Biochemist: The target is a BadM/Rrf2 family transcriptional regulator from Actinoplanes: MYVSARTDYAVRAMLSVTVEHPRLVKAATLAAAQEIPLSFLQGILLDLRRAGLLHSHRGVDGGYALARPAEEITVGDVVRAAGGALATVRGLPTTHATYHGAAFGLHDVWVAVEEAIEGVVDHKTLAELSTIKESA

The starting design is a 79-residue minibinder: QLIVPEDSPLFRLLMRIYNFIVQLYSRLVDGEEDDGDVEDEELLEEVLALLDPNSPGDVAFVTSLYEQMRDFMDRVMRQ

Computed backbone of the complex, before any changes:
Amino acid sequence: MYVSARTDYAVRAMLSVTVEHPRLVKAATLAAAQEIPLSFLQGILLDLRRAGLLHSHRGVDGGYALARPAEEITVGDVVRAAGGALATVRGLPTTHATYHGAAFGLHDVWVAVEEAIEGVVDHKTLAELSTIKESA
Amino acid sequence: QLIVPEDSPLFRLLMRIYNFIVQLYSRLVDGEEDDGDVEDEELLEEVLALLDPNSPGDVAFVTSLYEQMRDFMDRVMRQ
């Protein structure tokens, strides 16, 4: 699994919004808090909103908030919303990996790896991650 | 894989171009504005005036432009 900068920042942004819920958080605040270039974060927030994970509100008091309860949003939901594949083979989805001859069984190995990743990320909610604190 | 230092003028230019495309896509497809400052607002409004949000061709063009630029910037940010 390769976690791209966009995928990593998407999960970090969603967790930052989760911690502030129900208070709205501005994109510039999220960018500063997680050290993300603001313009790059704007594209990520757009994708998260279109996926139904965030609401945006315009105006002086505007910003972003969760569109669904944090206990209903998984890390996997955020990864997929950011356009990340959980696993790829040579940059393509695991379903596109085809093999023949001595290598014929390798496709099912990569599918099993992807399923194992799903078994982790689809069972970790933003709510439970947001309860984990830094050591003081 | 393209490596662009974050403190370079090229990086700042790429981010400005990317932000413009993000705003174009957001306004054309969603009718939404960002909650932050919008660089090049006059140019953005001029380009939006040439596009029709009800045109499937215009929407497809801007969507493709956004997706390609997003993927490119993801490669830039990989380092």

Where do they meet?

Structural biologist: Binder helices 1 and 3 lie against the target helix running from S39 to R50. Helix 3 also reaches the target's Y2 and R6, while an acidic loop after helix 1 passes its A27 and S56. All the structures and outcomes here are computed predictions, not measurements. Each trial is compared with the parent, the best design so far.

Biochemist: Does R70P leave the binder's affinity intact?

Structural biologist: No, predicted affinity drops. Binder R70, in helix 3, forms a salt bridge with target D47 and rests against target R6 despite their like charges. The proline variant cannot be placed reliably. Proline cannot make that bridge and tends to disrupt helices, so either effect could be responsible.

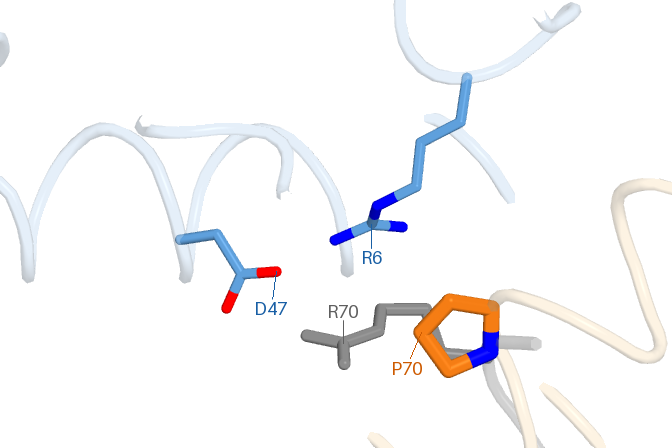
R70P beside target R6 and D47, with the old side chain gray, the new one orange and target residues blue. These views use one predicted model apiece and draw its polar contacts as dashes; the description keeps to bonds found in a majority of the models.

Biochemist: Is the E33D variant worth pursuing for binding?

Structural biologist: Not for binding, which is predicted to be about unchanged. Either acid at this loop position only grazes target R58. Binder D30 loses its packing against target R49, and binder D35 its hydrogen bond to target A27, at no evident cost.

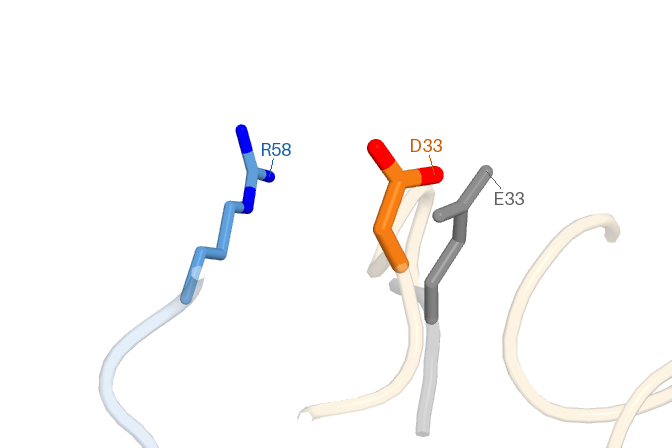
E33D shown with target R58.

Biochemist: Would R78D bind the target less well than the parent?

Structural biologist: No, it is predicted to bind far better, and it becomes the parent. Binder R78, at the end of helix 3, touches and hydrogen-bonds to target Y2. Aspartate keeps both interactions, adds contact with target S4 and hydrogen-bonds to the backbone of target A5. A short carboxylate probably suits this spot, where a target helix begins and backbone amides tend to be exposed.

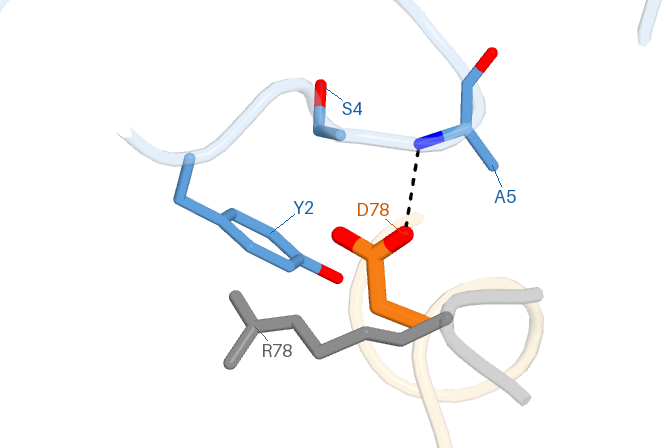
R78D shown with target Y2, S4 and A5.

Biochemist: Which direction does affinity move with D78Y?

Structural biologist: Sharply downward, in the prediction. The parent's aspartate engages target Y2, S4 and A5, whereas tyrosine yields no dependable arrangement of the complex. A bulky neutral ring presumably cannot replace a small acid against the target backbone, and D78 stays.

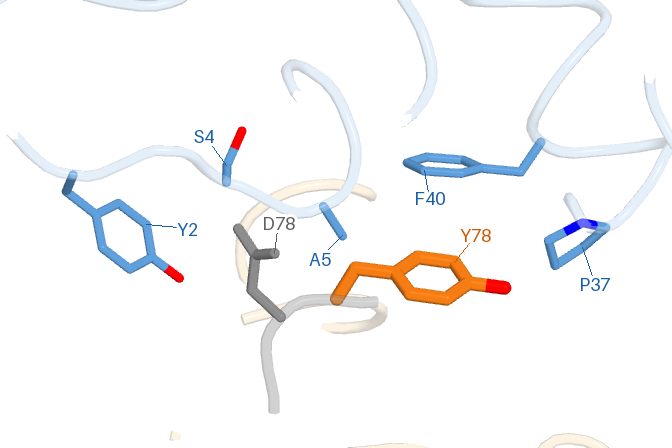
D78Y shown with target Y2, S4, A5, P37 and F40.

Biochemist: Does the D37G variant retain less affinity than the parent?

Structural biologist: No, it is expected to retain about the same. Neither aspartate nor glycine at this binder loop position makes lasting contact with the target, which may be why the side chain is dispensable.

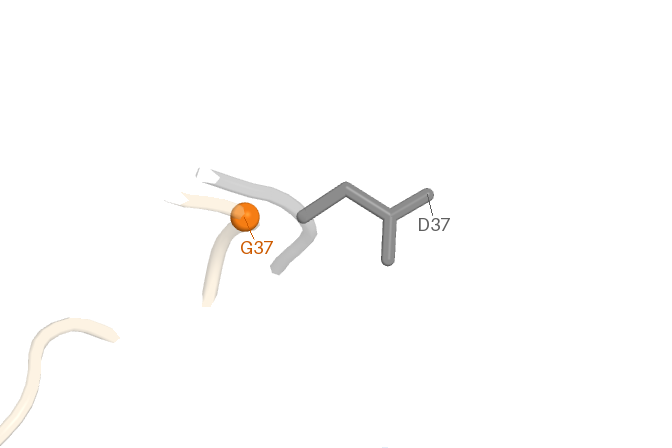
D37G, with no target residue near enough to draw.

Biochemist: Does Y18Q+E33D leave affinity intact?

Structural biologist: No, computed affinity falls. Binder Y18, in helix 1, lies across target S39, F40 and G43, while glutamine reaches only F40. Binder residue 33 still just brushes target R58, which gains a salt bridge from binder E32. Losing the ring's coverage is a plausible cause, since E33D was neutral earlier, but that was in another parent and Y18Q is not tested alone.

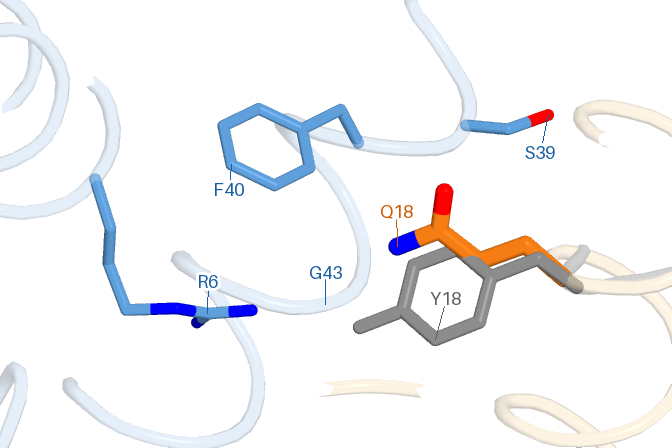
Y18Q shown with target R6, S39, F40 and G43.

Biochemist: Is D34V worth pursuing for binding?

Structural biologist: Not in this parent, where predicted binding is about unchanged. The loop aspartate's hydrogen bond to target Q42 gives way to valine packing against the same residue. Neighbouring binder D35 gains a backbone hydrogen bond to Q42 and contact with target Y64, so gains and losses may cancel.

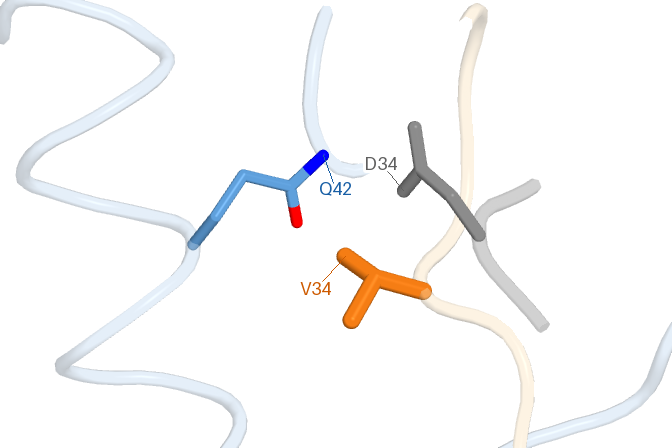
D34V shown with target Q42.

Biochemist: Would V22I bind less well than the parent?

Structural biologist: No, it is modelled to bind about as well. Both side chains sit against target Q42 and G43 from helix 1, so the extra carbon finds no new partner. Target R49 loses a hydrogen bond from binder S26 and packing from binder E32, without a clear penalty.

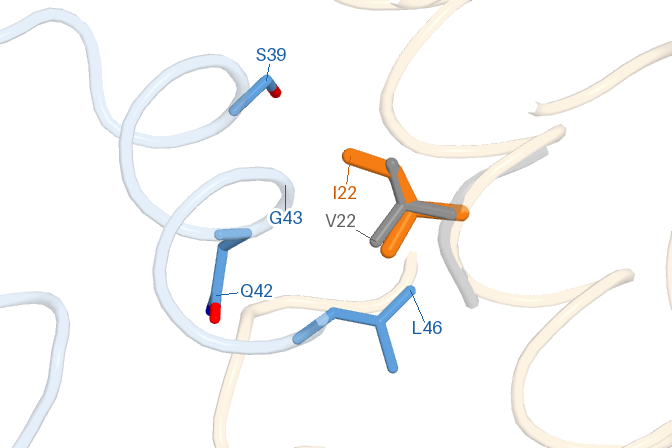
V22I shown with target S39, Q42, G43 and L46.

Biochemist: Which way does affinity move with E32H?

Structural biologist: Essentially nowhere, as predicted affinity stays put. Like glutamate, histidine in this loop leans on target R49 and hydrogen-bonds to target S56, and binder D34 adds a hydrogen bond to target Y64. A polar side chain seems sufficient here, even without a negative charge.

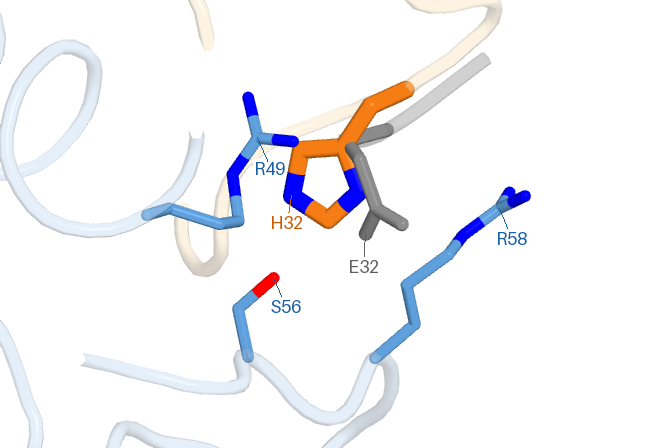
E32H shown with target R49, S56 and R58.

Biochemist: Does Y18T+Y66I retain less affinity than the parent?

Structural biologist: Yes, it is predicted to retain far less. In the parent, binder Y18 covers target S39, F40 and G43. Binder Y66, in helix 3, lies against target L46 and D47 and hydrogen-bonds to D47 and the G43 backbone. The variant's placement is too uncertain to read contacts from. Isoleucine's side chain cannot make those hydrogen bonds, but this trial removes both rings and cannot divide the blame.

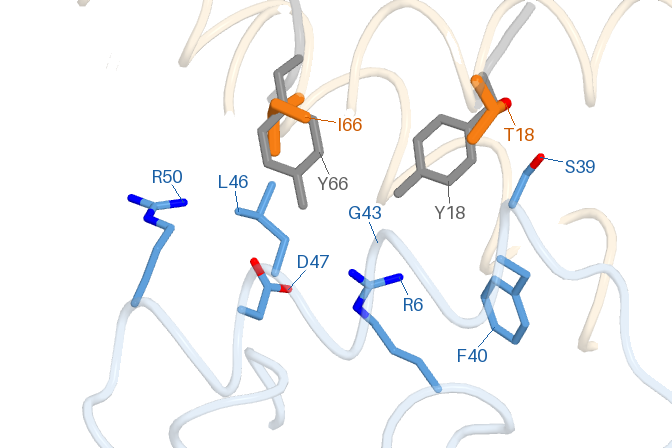
Y18T+Y66I shown with target S39, F40, G43, L46 and D47.

Biochemist: Does E33V leave affinity intact?

Structural biologist: Yes, predicted affinity is intact. Valine settles against target R58, which the loop glutamate only skims. The closer contact brings no clear advantage, so the parent still carries R78D alone.

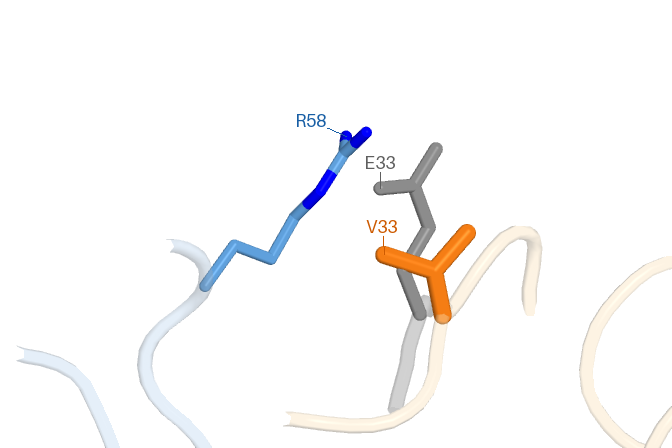
E33V shown with target R58.

Biochemist: Is D35E worth pursuing?

Structural biologist: Not for binding, which is computed to be much the same. Both loop acids touch target K26 and hydrogen-bond to the backbone of target A27. The longer glutamate forms a salt bridge with K26 but leaves target G63, while binder E33 pairs with target R58. Exposed salt bridges often add little because water competes for the charges, which may apply here.

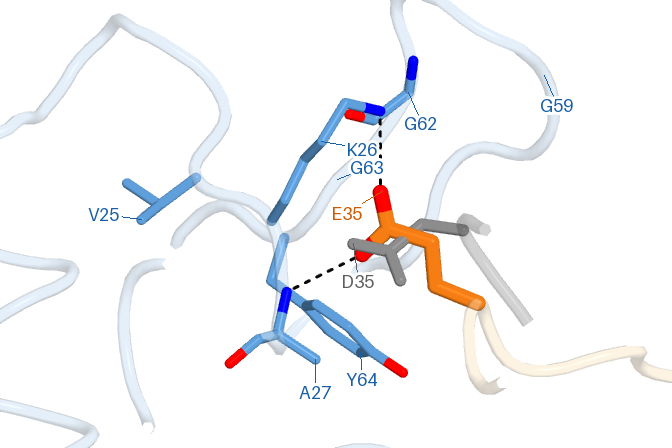
D35E shown with target K26, A27, G63 and Y64.

Biochemist: Would Y18T+N19G bind less well than the parent?

Structural biologist: No, it is predicted to bind better, and both helix 1 mutations join R78D in the parent. Threonine keeps the tyrosine's contact with target S39 but gives up F40 and G43. Binder N19 lightly brushes target S39 and Q42, and glycine only S39. Binder M15 also loses target F40. These shrinking contacts do not explain the gain, and neither mutation can be credited alone. The result does suggest that Y66I was the costly part of Y18T+Y66I.

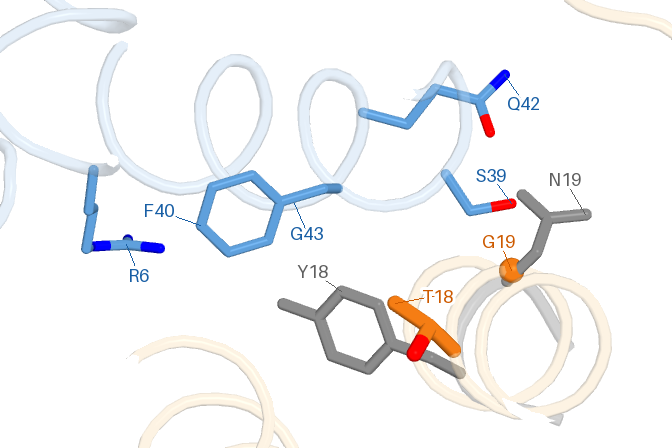
Y18T+N19G shown with target S39, F40, Q42 and G43.

Biochemist: Which direction does affinity move with M15E+D30L?

Structural biologist: Steeply downward, by prediction. Both positions are in helix 1. Binder M15 lies against target P37 and S39, with a backbone hydrogen bond to S39, and glutamate keeps only the S39 packing. Binder D30 forms salt bridges with target R49 and R50, whereas leucine scarcely reaches target L46 and R49. Other contacts rearrange, and new salt bridges from binder E32 and E33 to target R49 and R58 evidently do not compensate. Putting charge at a nonpolar contact and removing it beside arginines could each hurt.

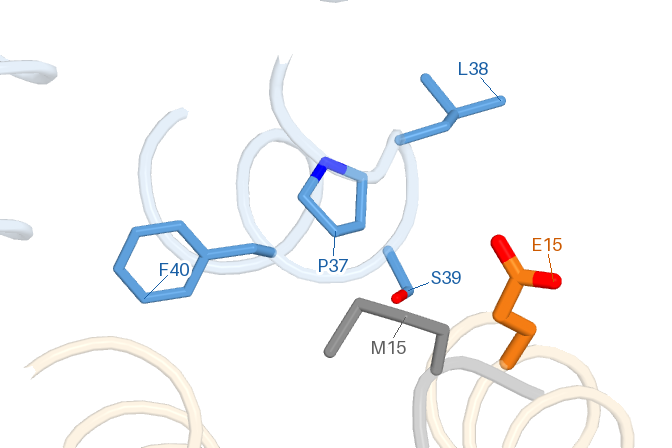
M15E shown with target P37, L38, S39 and F40.

Biochemist: Does E33I retain less affinity than the parent?

Structural biologist: Yes, its predicted affinity is far lower. The faint loop contact with target R58 disappears and the binder shifts position. Binder M15 loses its packing against target S39, and binder D35 against target K26 and G63. Aspartate and valine were tolerated here in earlier parents, so lost charge alone is an unlikely explanation. The shift may matter more, though the contacts do not reveal its cause.

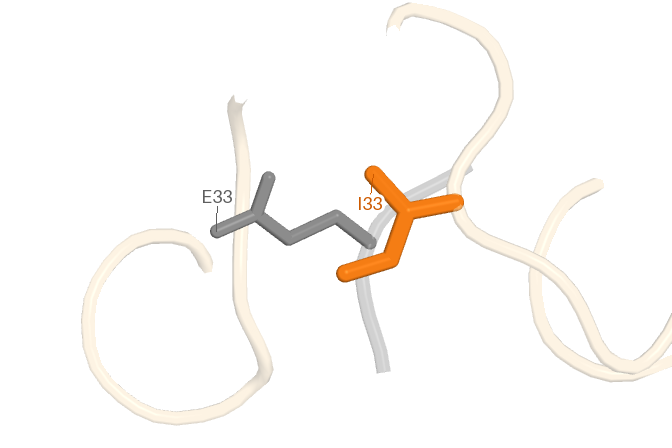
E33I with the old binder laid onto the new pose and no target residue near enough to draw.

Biochemist: Does D34V leave affinity intact in the present parent?

Structural biologist: Predicted affinity actually increases, and the mutation is kept. Here the loop aspartate hardly reaches target Q42 and Y64, while valine rests against Q42. Binder D35 loses target G63 but gains a salt bridge with target K26 and a backbone hydrogen bond to Q42, and binder E32 pairs with target R49. In the earlier parent, D34V cost a hydrogen bond, which may be why it was neutral there.

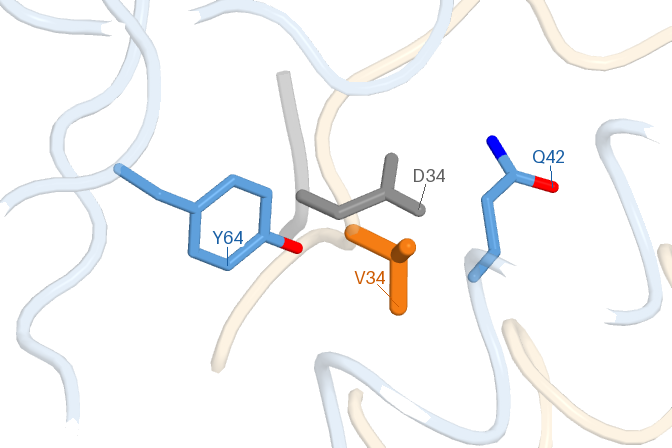
D34V shown with target Q42 and Y64.

Biochemist: Which design comes out best overall?

Structural biologist: The one carrying Y18T+N19G+D34V+R78D, which is predicted to bind far better than the start: QLIVPEDSPLFRLLMRITGFIVQLYSRLVDGEEVDGDVEDEELLEEVLALLDPNSPGDVAFVTSLYEQMRDFMDRVMDQ

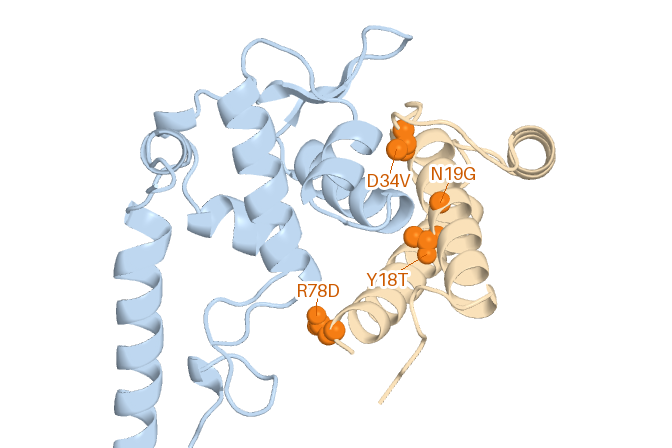
The final complex, with the target pale blue, the binder pale orange and side chains that differ from the start as orange spheres.

Biochemist: So what does this target want from a binder?

Structural biologist: The predictions most clearly favor a small acid at binder position 78, against target Y2, S4 and the A5 backbone. They also favor keeping binder R70 opposite target D47. Paired mutations give less direct support for a hydrogen-bonding aromatic at binder position 66 beside target G43 and D47, a nonpolar side chain at 15 against target P37, and an acid at 30 facing target R49 and R50. Binder M73 and M77 cover target F40, and binder Y25 meets target L46 and R50, though no trial tests them.

Small residues at binder positions 18 and 19 are favored as a pair, and valine at 34 helps alongside them. Valine or isoleucine serves at 22, glutamate or histidine at 32, and either acid at 35. The predictions argue against proline at 70, a bulky ring at 78 and isoleucine at 33, as well as Y18Q+E33D, Y18T+Y66I and M15E+D30L. Extra salt bridges from the loop do not reliably raise predicted affinity, and a loop mutation is best judged again whenever the parent changes.